# Shaping a minibinder against TrbH

The target is the conjugal transfer protein TrbH from Hyphomicrobiales, and the binder is a 79-residue miniprotein.

Target sequence: MSGPAASAIAGDMVSTLAEQIGPGTATVSLKQDGSPFGQALEASLKGWGYAVVTDQKTDGTTRTVPLAYVVIPFEGQVLARLSTNSVELGRAYTVTTMSAQPASALSVMQRG

Starting design: SEILLNFPPDATPEEKIKEVNDAFDGHFPIPSKQVFARAKAAGLSAEEAQDKHDKMKARYQKARKRAMKLLNDMIKAEQ

This is the structural model for those sequences.
């Protein structure tokens, strides 16, 4: 997945996350896998005011919101999911080298 | 075109399996009725439409099996 497509998908998902839990309300724990999507996701979270911790360790004094994602390419589309302990987001995107466009409605599921 | 499976360290195997299944169950790219209708509108025979549908379904199931295999390998590596 290209950098621009990754940024578009991450931006779309993080803007929806911020709508659900409030911008800048949390320190997010994100395992950085070095992928274009992982890097774009970290950048988008920071742009919305979230602190991002990527080292897999907590110092025991900082509460973090663990973040999970699943990204699956299929037939010119990308199936993307982003989850916290309280919110699950899902959407399909049509991707090019320069962009990503929504290909489905954005699913939002809340726990509790 | 990589599959990315990125979970917190405290996620259970069951939670991880659910997330991957939800990705596929929630986002089947084309409902079977719609594939058939599009093929018919394009002038394809019912047999040609069925063949296109079956091939796409097979590719989808193959992609699902690959994603589940990757996940199972990751879960085993964590034990």
């Amino acid at each position: 997945m290209s950098g621009p497509a990754a940024s578009a998908i991450a931006g779309d998902m993080v803007s929806t996350l911020a709508e659900q839990i409030g911008p800048g309300t949390a320190t997010v724990s994100l395992k950085q896998d070095g992928s274009p999507f992982g890097q774009a996701l970290e950048a988008s979270l920071k742009g919305w005011g979230y602190a991002v911790v990527t080292d897999q360790k907590t110092d025991g004094t900082t509460r973090t919101v663990p973040l999970a994602y699943v990204v699956i390419p299929f037939e010119g589309q990308v199936l993307a999911r982003l989850s916290t302990n309280s919110v699950e987001l899902g959407r399909a995107y049509t991707v090019t080298t320069m962009s990503a466009q929504p290909a489905s409605a954005l699913s939002v599921m809340q726990r509790g | 075109s990589e599959i990315l499976l990125n979970f917190p360290p405290d996620a259970t195997p069951e939670e991880k399996i659910k997330e991957v299944n939800d990705a596929f169950d929630g986002h089947f790219p084309i409902p079977s009725k719609q594939v058939f209708a599009r093929a018919k509108a394009a002038g394809l025979s019912a047999e040609e439409a069925q063949d296109k549908h079956d091939k796409m379904k097979a590719r989808y199931q193959k992609a699902r099996k690959r994603a589940m295999k990757l996940l199972n390998d990751m879960i085993k590596a964590e034990q």

The binder lays a short strand alongside a target strand, with backbone hydrogen bonds from Leu4 to target Val71 and from Asn6 to target Tyr69. Its first helix crosses the target's sheet near Ile72, Leu79 and Arg81, and its second reaches target Phe74 and Glu75.

All structures and binding outcomes here are computed, and none has been measured. Each candidate is built on the incumbent, the best design so far, and compared with it. Residues belong to the binder unless marked as the target's.

## 1. Position 56

With leucine in place of Met56, the variant is predicted to bind the target no differently. Methionine only grazes target Phe74, whereas leucine rests against both target Phe74 and Glu75. The added contact brings no clear benefit, and Met56 stays.

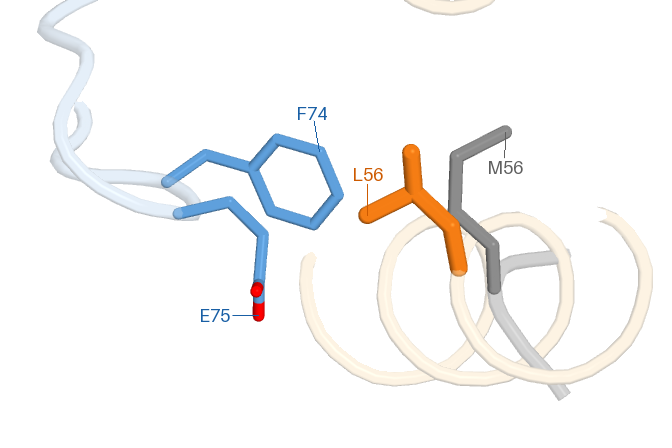
Leucine in place of Met56 near target Phe74 and Glu75, with the old side chain gray, the new one orange and target residues blue. Here and below, any dashes link polar atoms that lie close in one sampled model; a bond that most other predictions lack is treated as absent in the text.

## 2. Position 59

The form with asparagine in place of Arg59 performs on a par with the incumbent in the prediction. A salt bridge to target Glu75 becomes a hydrogen bond, suggesting that a neutral polar partner suffices. Arg59 is retained.

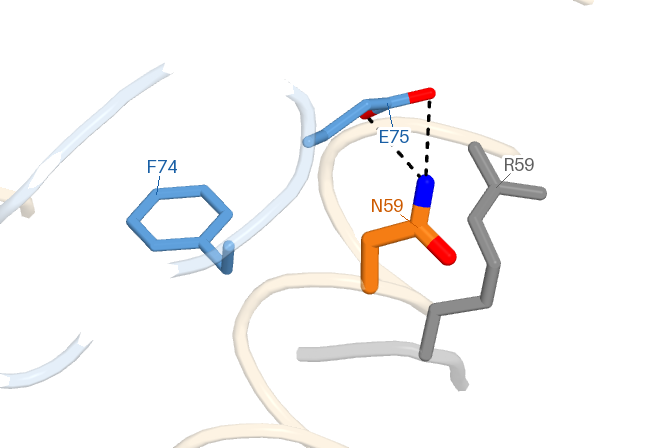
Asparagine in place of Arg59, beside target Phe74 and Glu75.

## 3. Positions 4, 20 and 24

Given isoleucine in place of Leu4, serine in place of Val20 and leucine in place of Phe24, the binder is expected to bind less strongly. Ile4 keeps the backbone hydrogen bond but loses the packing against target Ser35, Tyr69 and Val71. Leu24 holds target Ile72 but not Leu79, while position 20 remains peripheral. Thinner packing may explain the decline, though no single mutation can be blamed. All are dropped.

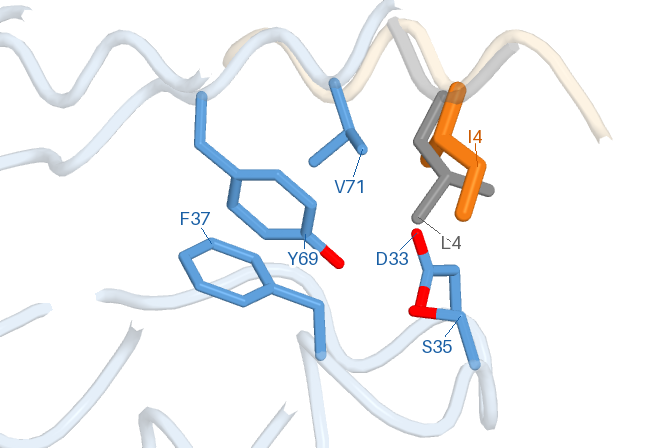
Isoleucine in place of Leu4, with target Asp33, Ser35, Phe37, Tyr69 and Val71.

## 4. Positions 5, 9 and 19

Combining aspartate in place of Leu5, glycine in place of Pro9 and arginine in place of Glu19 strongly disfavors predicted binding. The complex cannot be modelled reliably, so the new contacts are unknown. In the incumbent, Leu5 covers target Val70, Glu19 pairs with target Arg81, and Pro9 skims target Gln56. A charge against a nonpolar patch and a reversed salt bridge are both plausible causes. The candidate is discarded.

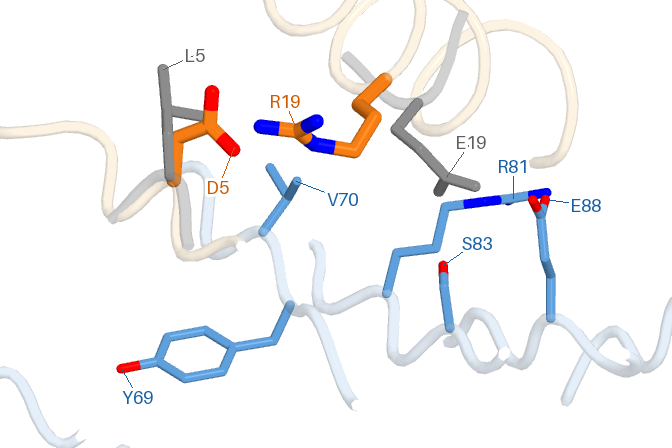
Arginine in place of Glu19 and aspartate in place of Leu5, with target Tyr69, Val70, Arg81, Ser83 and Glu88.

## 5. Position 63

In a word, the prediction for valine in place of Ala63 is better. Alanine, on the second helix, touches target Phe74; valine also reaches target Ile72, probably filling spare room between these hydrophobic side chains. Elsewhere, Ile3 settles against target Ile72 and Ala23 against target Val70. This candidate becomes the incumbent.

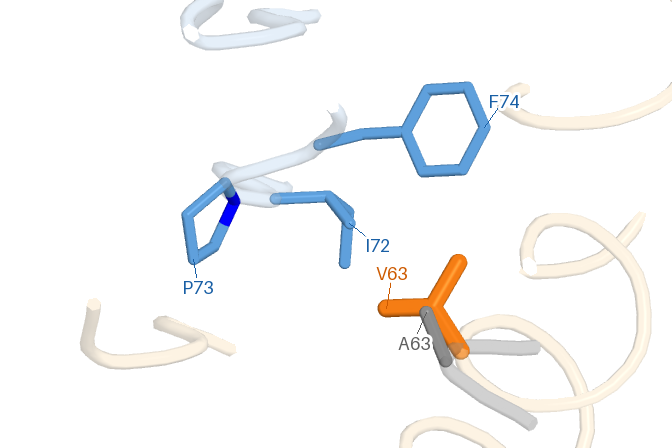
Valine in place of Ala63, with target Ile72, Pro73 and Phe74.

## 6. Position 3

The predicted effect of lysine in place of Ile3 is weaker binding. This loop position leaves target Ile72 for target Asp33 and Ser35, hydrogen-bonding to the former's backbone, while Leu4 loses its packing on target Ser35 and Tyr69. The polar contact apparently cannot repay those losses, so Ile3 stays.

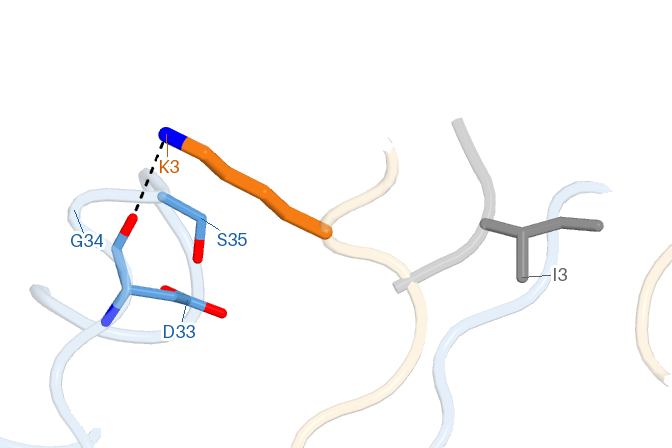
Lysine in place of Ile3 near target Asp33, Gly34 and Ser35, with the old binder laid onto the new pose.

## 7. Position 5

All told, the variant with alanine in place of Leu5 is predicted to bind far more weakly. Leucine extends from the binder's strand onto target Val70, but alanine merely brushes target Tyr69. Hydrophobic cover beside the paired strands seems essential, and Leu5 is kept.

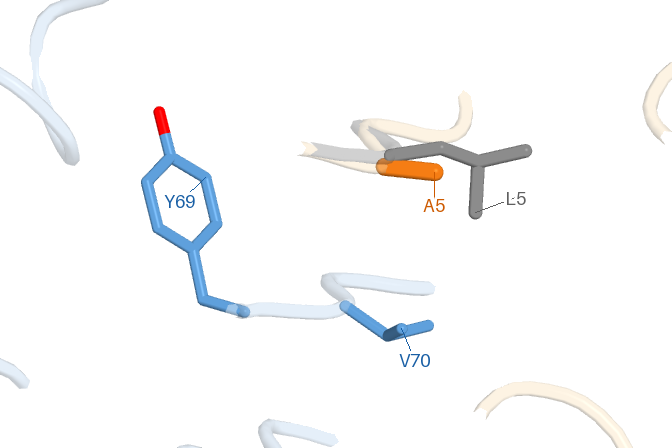
Alanine in place of Leu5, with target Tyr69 and Val70.

## 8. Positions 59, 60 and 67

The form with isoleucine in place of Arg59, phenylalanine in place of Tyr60 and arginine in place of Ala67 performs far worse than the incumbent in the model. The binder shifts, and these positions lose their respective contacts with target Glu75, Phe74 and, marginally, Ile72. A bulky charged residue near target Ile72 might dislodge the helix, but the effects cannot be separated. The set is dropped.

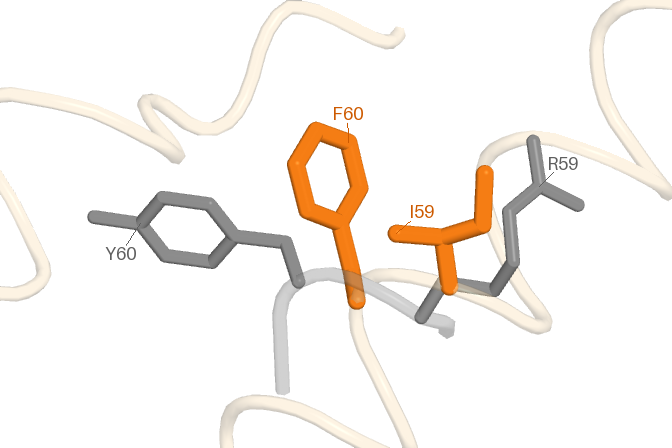
Isoleucine in place of Arg59 and phenylalanine in place of Tyr60, with the old binder laid onto the new pose and no target residue close enough to draw.

## 9. Positions 7, 28 and 59

If the binder takes tyrosine in place of Phe7, arginine in place of Phe28 and tryptophan in place of Arg59, it is expected to bind much less strongly. Tyr7 gains contact with target Val70, and Trp59 leans on target Glu75 without a salt bridge. Arg28 abandons the patch that phenylalanine covers, target Ile72, Leu79, Ala80 and Arg81. That largely nonpolar patch may suit a charge poorly, although this candidate cannot establish it. None is kept.

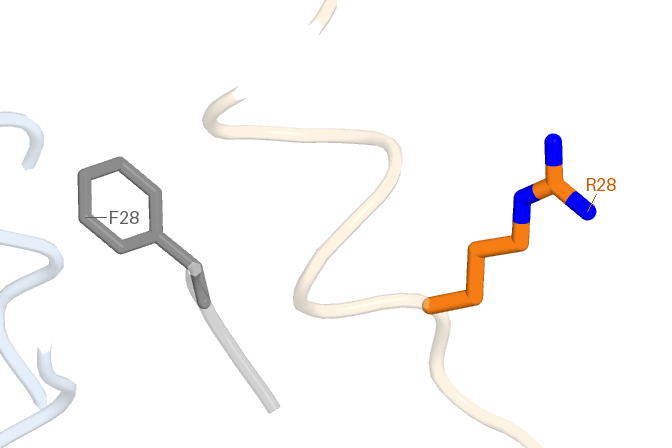
Arginine in place of Phe28, with the old binder laid onto the new pose and no target residue close enough to draw.

## 10. Positions 22, 28 and 56

Together, glutamine in place of Asp22, leucine in place of Phe28 and tyrosine in place of Met56 have a neutral influence on predicted binding. Gln22 removes a like-charge pairing with target Glu88 and hydrogen-bonds to target Arg81, while Tyr56 maintains contact with target Phe74. Leu28 loses the phenylalanine's contacts, so that loss need not be ruinous; gains may offset it here. The incumbent stands.

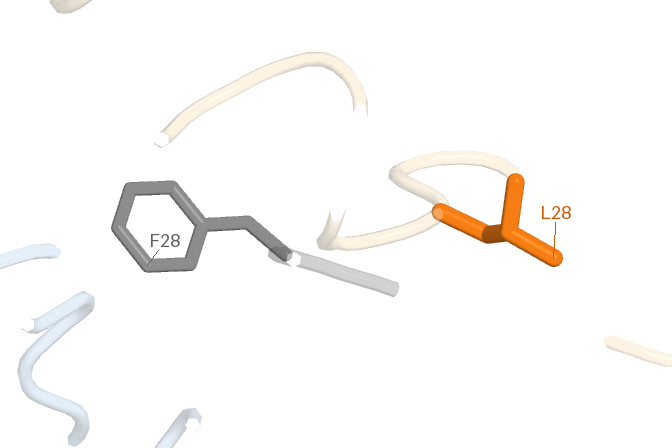
Leucine in place of Phe28, with the old binder laid onto the new pose and no target residue close enough to draw.

## 11. Position 59

Summed up in a word, glutamate in place of Arg59 is predicted to be neutral. The side chain still lies against target Glu75, now with like charges side by side. That even charge reversal is tolerated suggests the salt bridge contributes little. Arg59 remains.

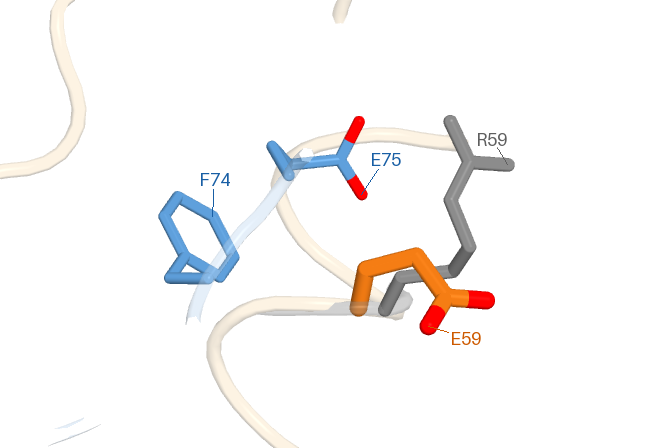
Glutamate in place of Arg59, beside target Phe74 and Glu75.

## 12. Position 18

With arginine in place of Lys18, binding is expected to be neither stronger nor weaker. Lysine, on the first helix, sits near the similarly charged target Arg111, while arginine makes no lasting contact. Relieving that apparent repulsion earns nothing evident, and Lys18 stays.

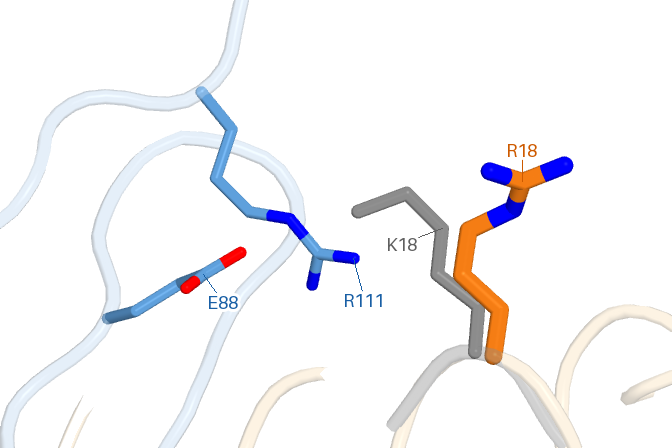
Arginine in place of Lys18, with target Glu88 and Arg111.

## 13. Position 2

The variant with aspartate in place of Glu2 is predicted to bind no differently overall. Both acids only skim target Val71 and Pro73, so shortening this loop side chain changes little. Glu2 is retained.

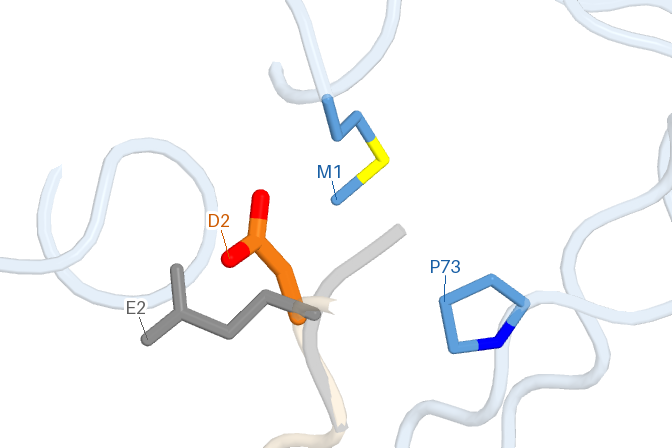
Aspartate in place of Glu2, with target Met1 and Pro73.

## 14. Position 5

The form with aspartate in place of Leu5 performs far below the incumbent in the calculation. Aspartate hardly reaches target Tyr69 or Val70, and neighboring Leu4 loses packing too. Like alanine, it fails to cover target Val70, which may be the shared defect. It could also account for much of candidate 4's decline. Leu5 stays.

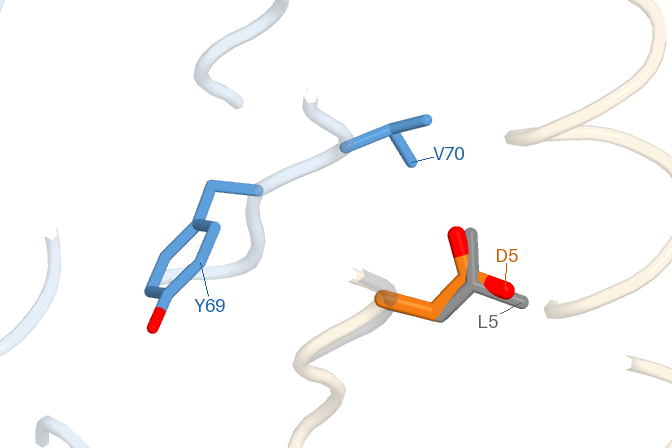
Aspartate in place of Leu5, with target Tyr69 and Val70.

## 15. Positions 24, 29 and 59

With lysine in place of Phe24, threonine in place of Pro29 and tyrosine in place of Arg59, the binder is expected to bind much less strongly. Lys24 gives up target Ile72, Tyr59 trades target Glu75 for Phe74, and position 29 still just grazes target Ser104. Losing the aromatic ring at 24 is a reasonable suspect, though it is not tested alone. All are dropped.

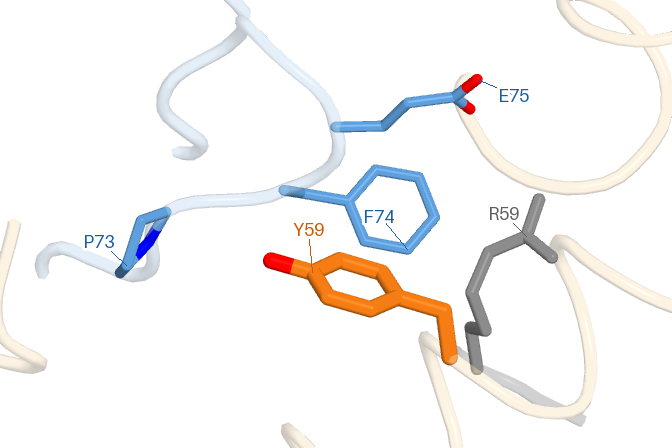
Tyrosine in place of Arg59, with target Pro73, Phe74 and Glu75.

## 16. Positions 34, 58 and 60

Introducing asparagine in place of Gln34, lysine in place of Ala58 and phenylalanine in place of Tyr60 favors predicted binding. Phe60 keeps target Phe74 and adds target Leu79, a nonpolar setting that plausibly suits a ring without a hydroxyl. Asn34 lightly touches target Gln77, and position 58 stays off the interface. Credit belongs to the set, especially as Phe60 also appears in the much poorer candidate 8. All three enter the new incumbent.

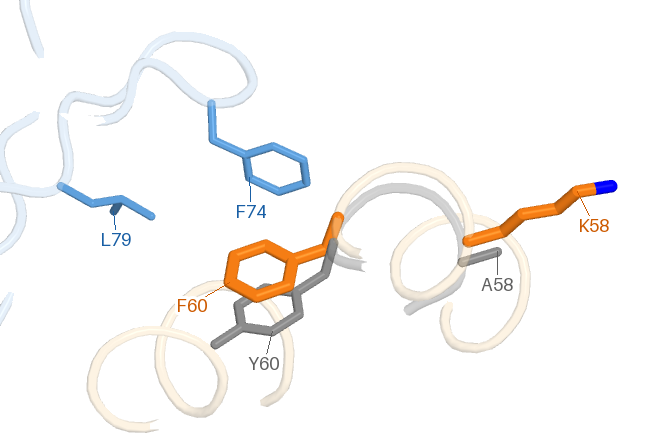
Phenylalanine in place of Tyr60 and lysine in place of Ala58, with target Phe74 and Leu79.

## 17. Position 19

The one-word prediction for glutamine in place of Glu19 is neutral. Glutamate hydrogen-bonds to target Ser83 and pairs with target Arg111, but lies near the negative target Glu88. Glutamine instead hydrogen-bonds to target Arg81 and Glu88. The two polar arrangements seem comparable, and Glu19 stays.

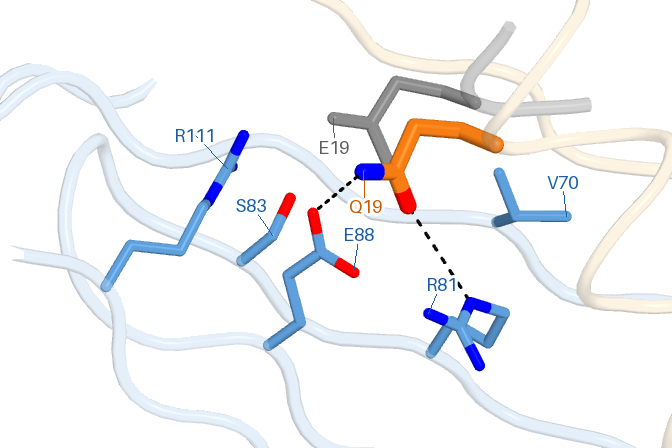
Glutamine in place of Glu19, with target Val70, Arg81, Ser83, Glu88 and Arg111.

## 18. Position 27

The predicted effect of phenylalanine in place of His27 is stronger binding. Histidine touches target Leu79 and Arg91 and hydrogen-bonds to the backbone of target Ala80. Phenylalanine spreads across target Ile72, Leu79, Ala80 and Arg81, the patch Phe28 covers in earlier models. Broader hydrophobic contact apparently outweighs the lost hydrogen bond, and the mutation is kept.

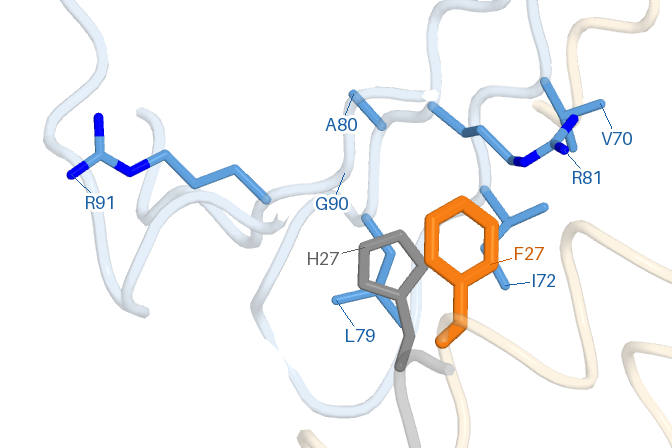
Phenylalanine in place of His27, with target Val70, Ile72, Leu79, Ala80, Arg81, Gly90 and Arg91.

## What TrbH wants from a binder

The best design overall is candidate 18, carrying Phe27, Asn34, Lys58, Phe60 and Val63. It is predicted to bind far better than the starting design, with a confidently modelled interface.

Final design: SEILLNFPPDATPEEKIKEVNDAFDGFFPIPSKNVFARAKAAGLSAEEAQDKHDKMKKRFQKVRKRAMKLLNDMIKAEQ

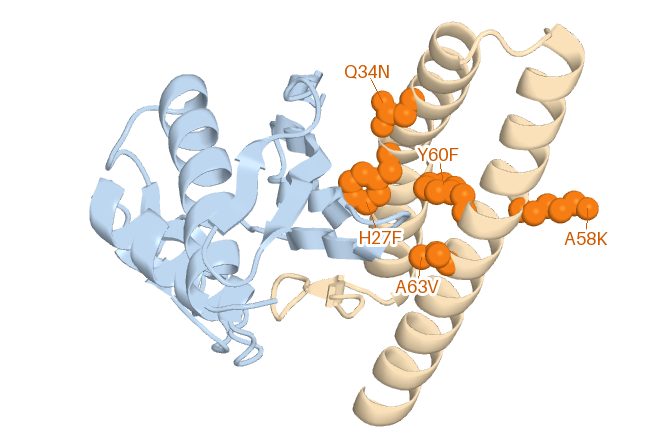
The final complex, target pale blue and binder pale orange, with side chains that differ from the start as orange spheres.

The predictions favor a paired strand flanked by hydrophobic side chains. Leu4 and Asn6 supply backbone hydrogen bonds to target Val71 and Tyr69, while position 5 needs a substantial nonpolar residue such as leucine over target Val70. They also favor covering target Ile72, Phe74 and Leu79, with phenylalanine at 27, valine at 63 and isoleucine at 3. Phenylalanines at 24 and 60 fit this picture, though their evidence comes from combined mutations.

The polar rim is more forgiving: position 59 accepts arginine, asparagine or glutamate, position 19 glutamate or glutamine, and conservative swaps at 2, 18 and 56 change little. The predictions argue against a small or acidic residue at 5, lysine at 3 and, less certainly, positive charges at 24 and 28.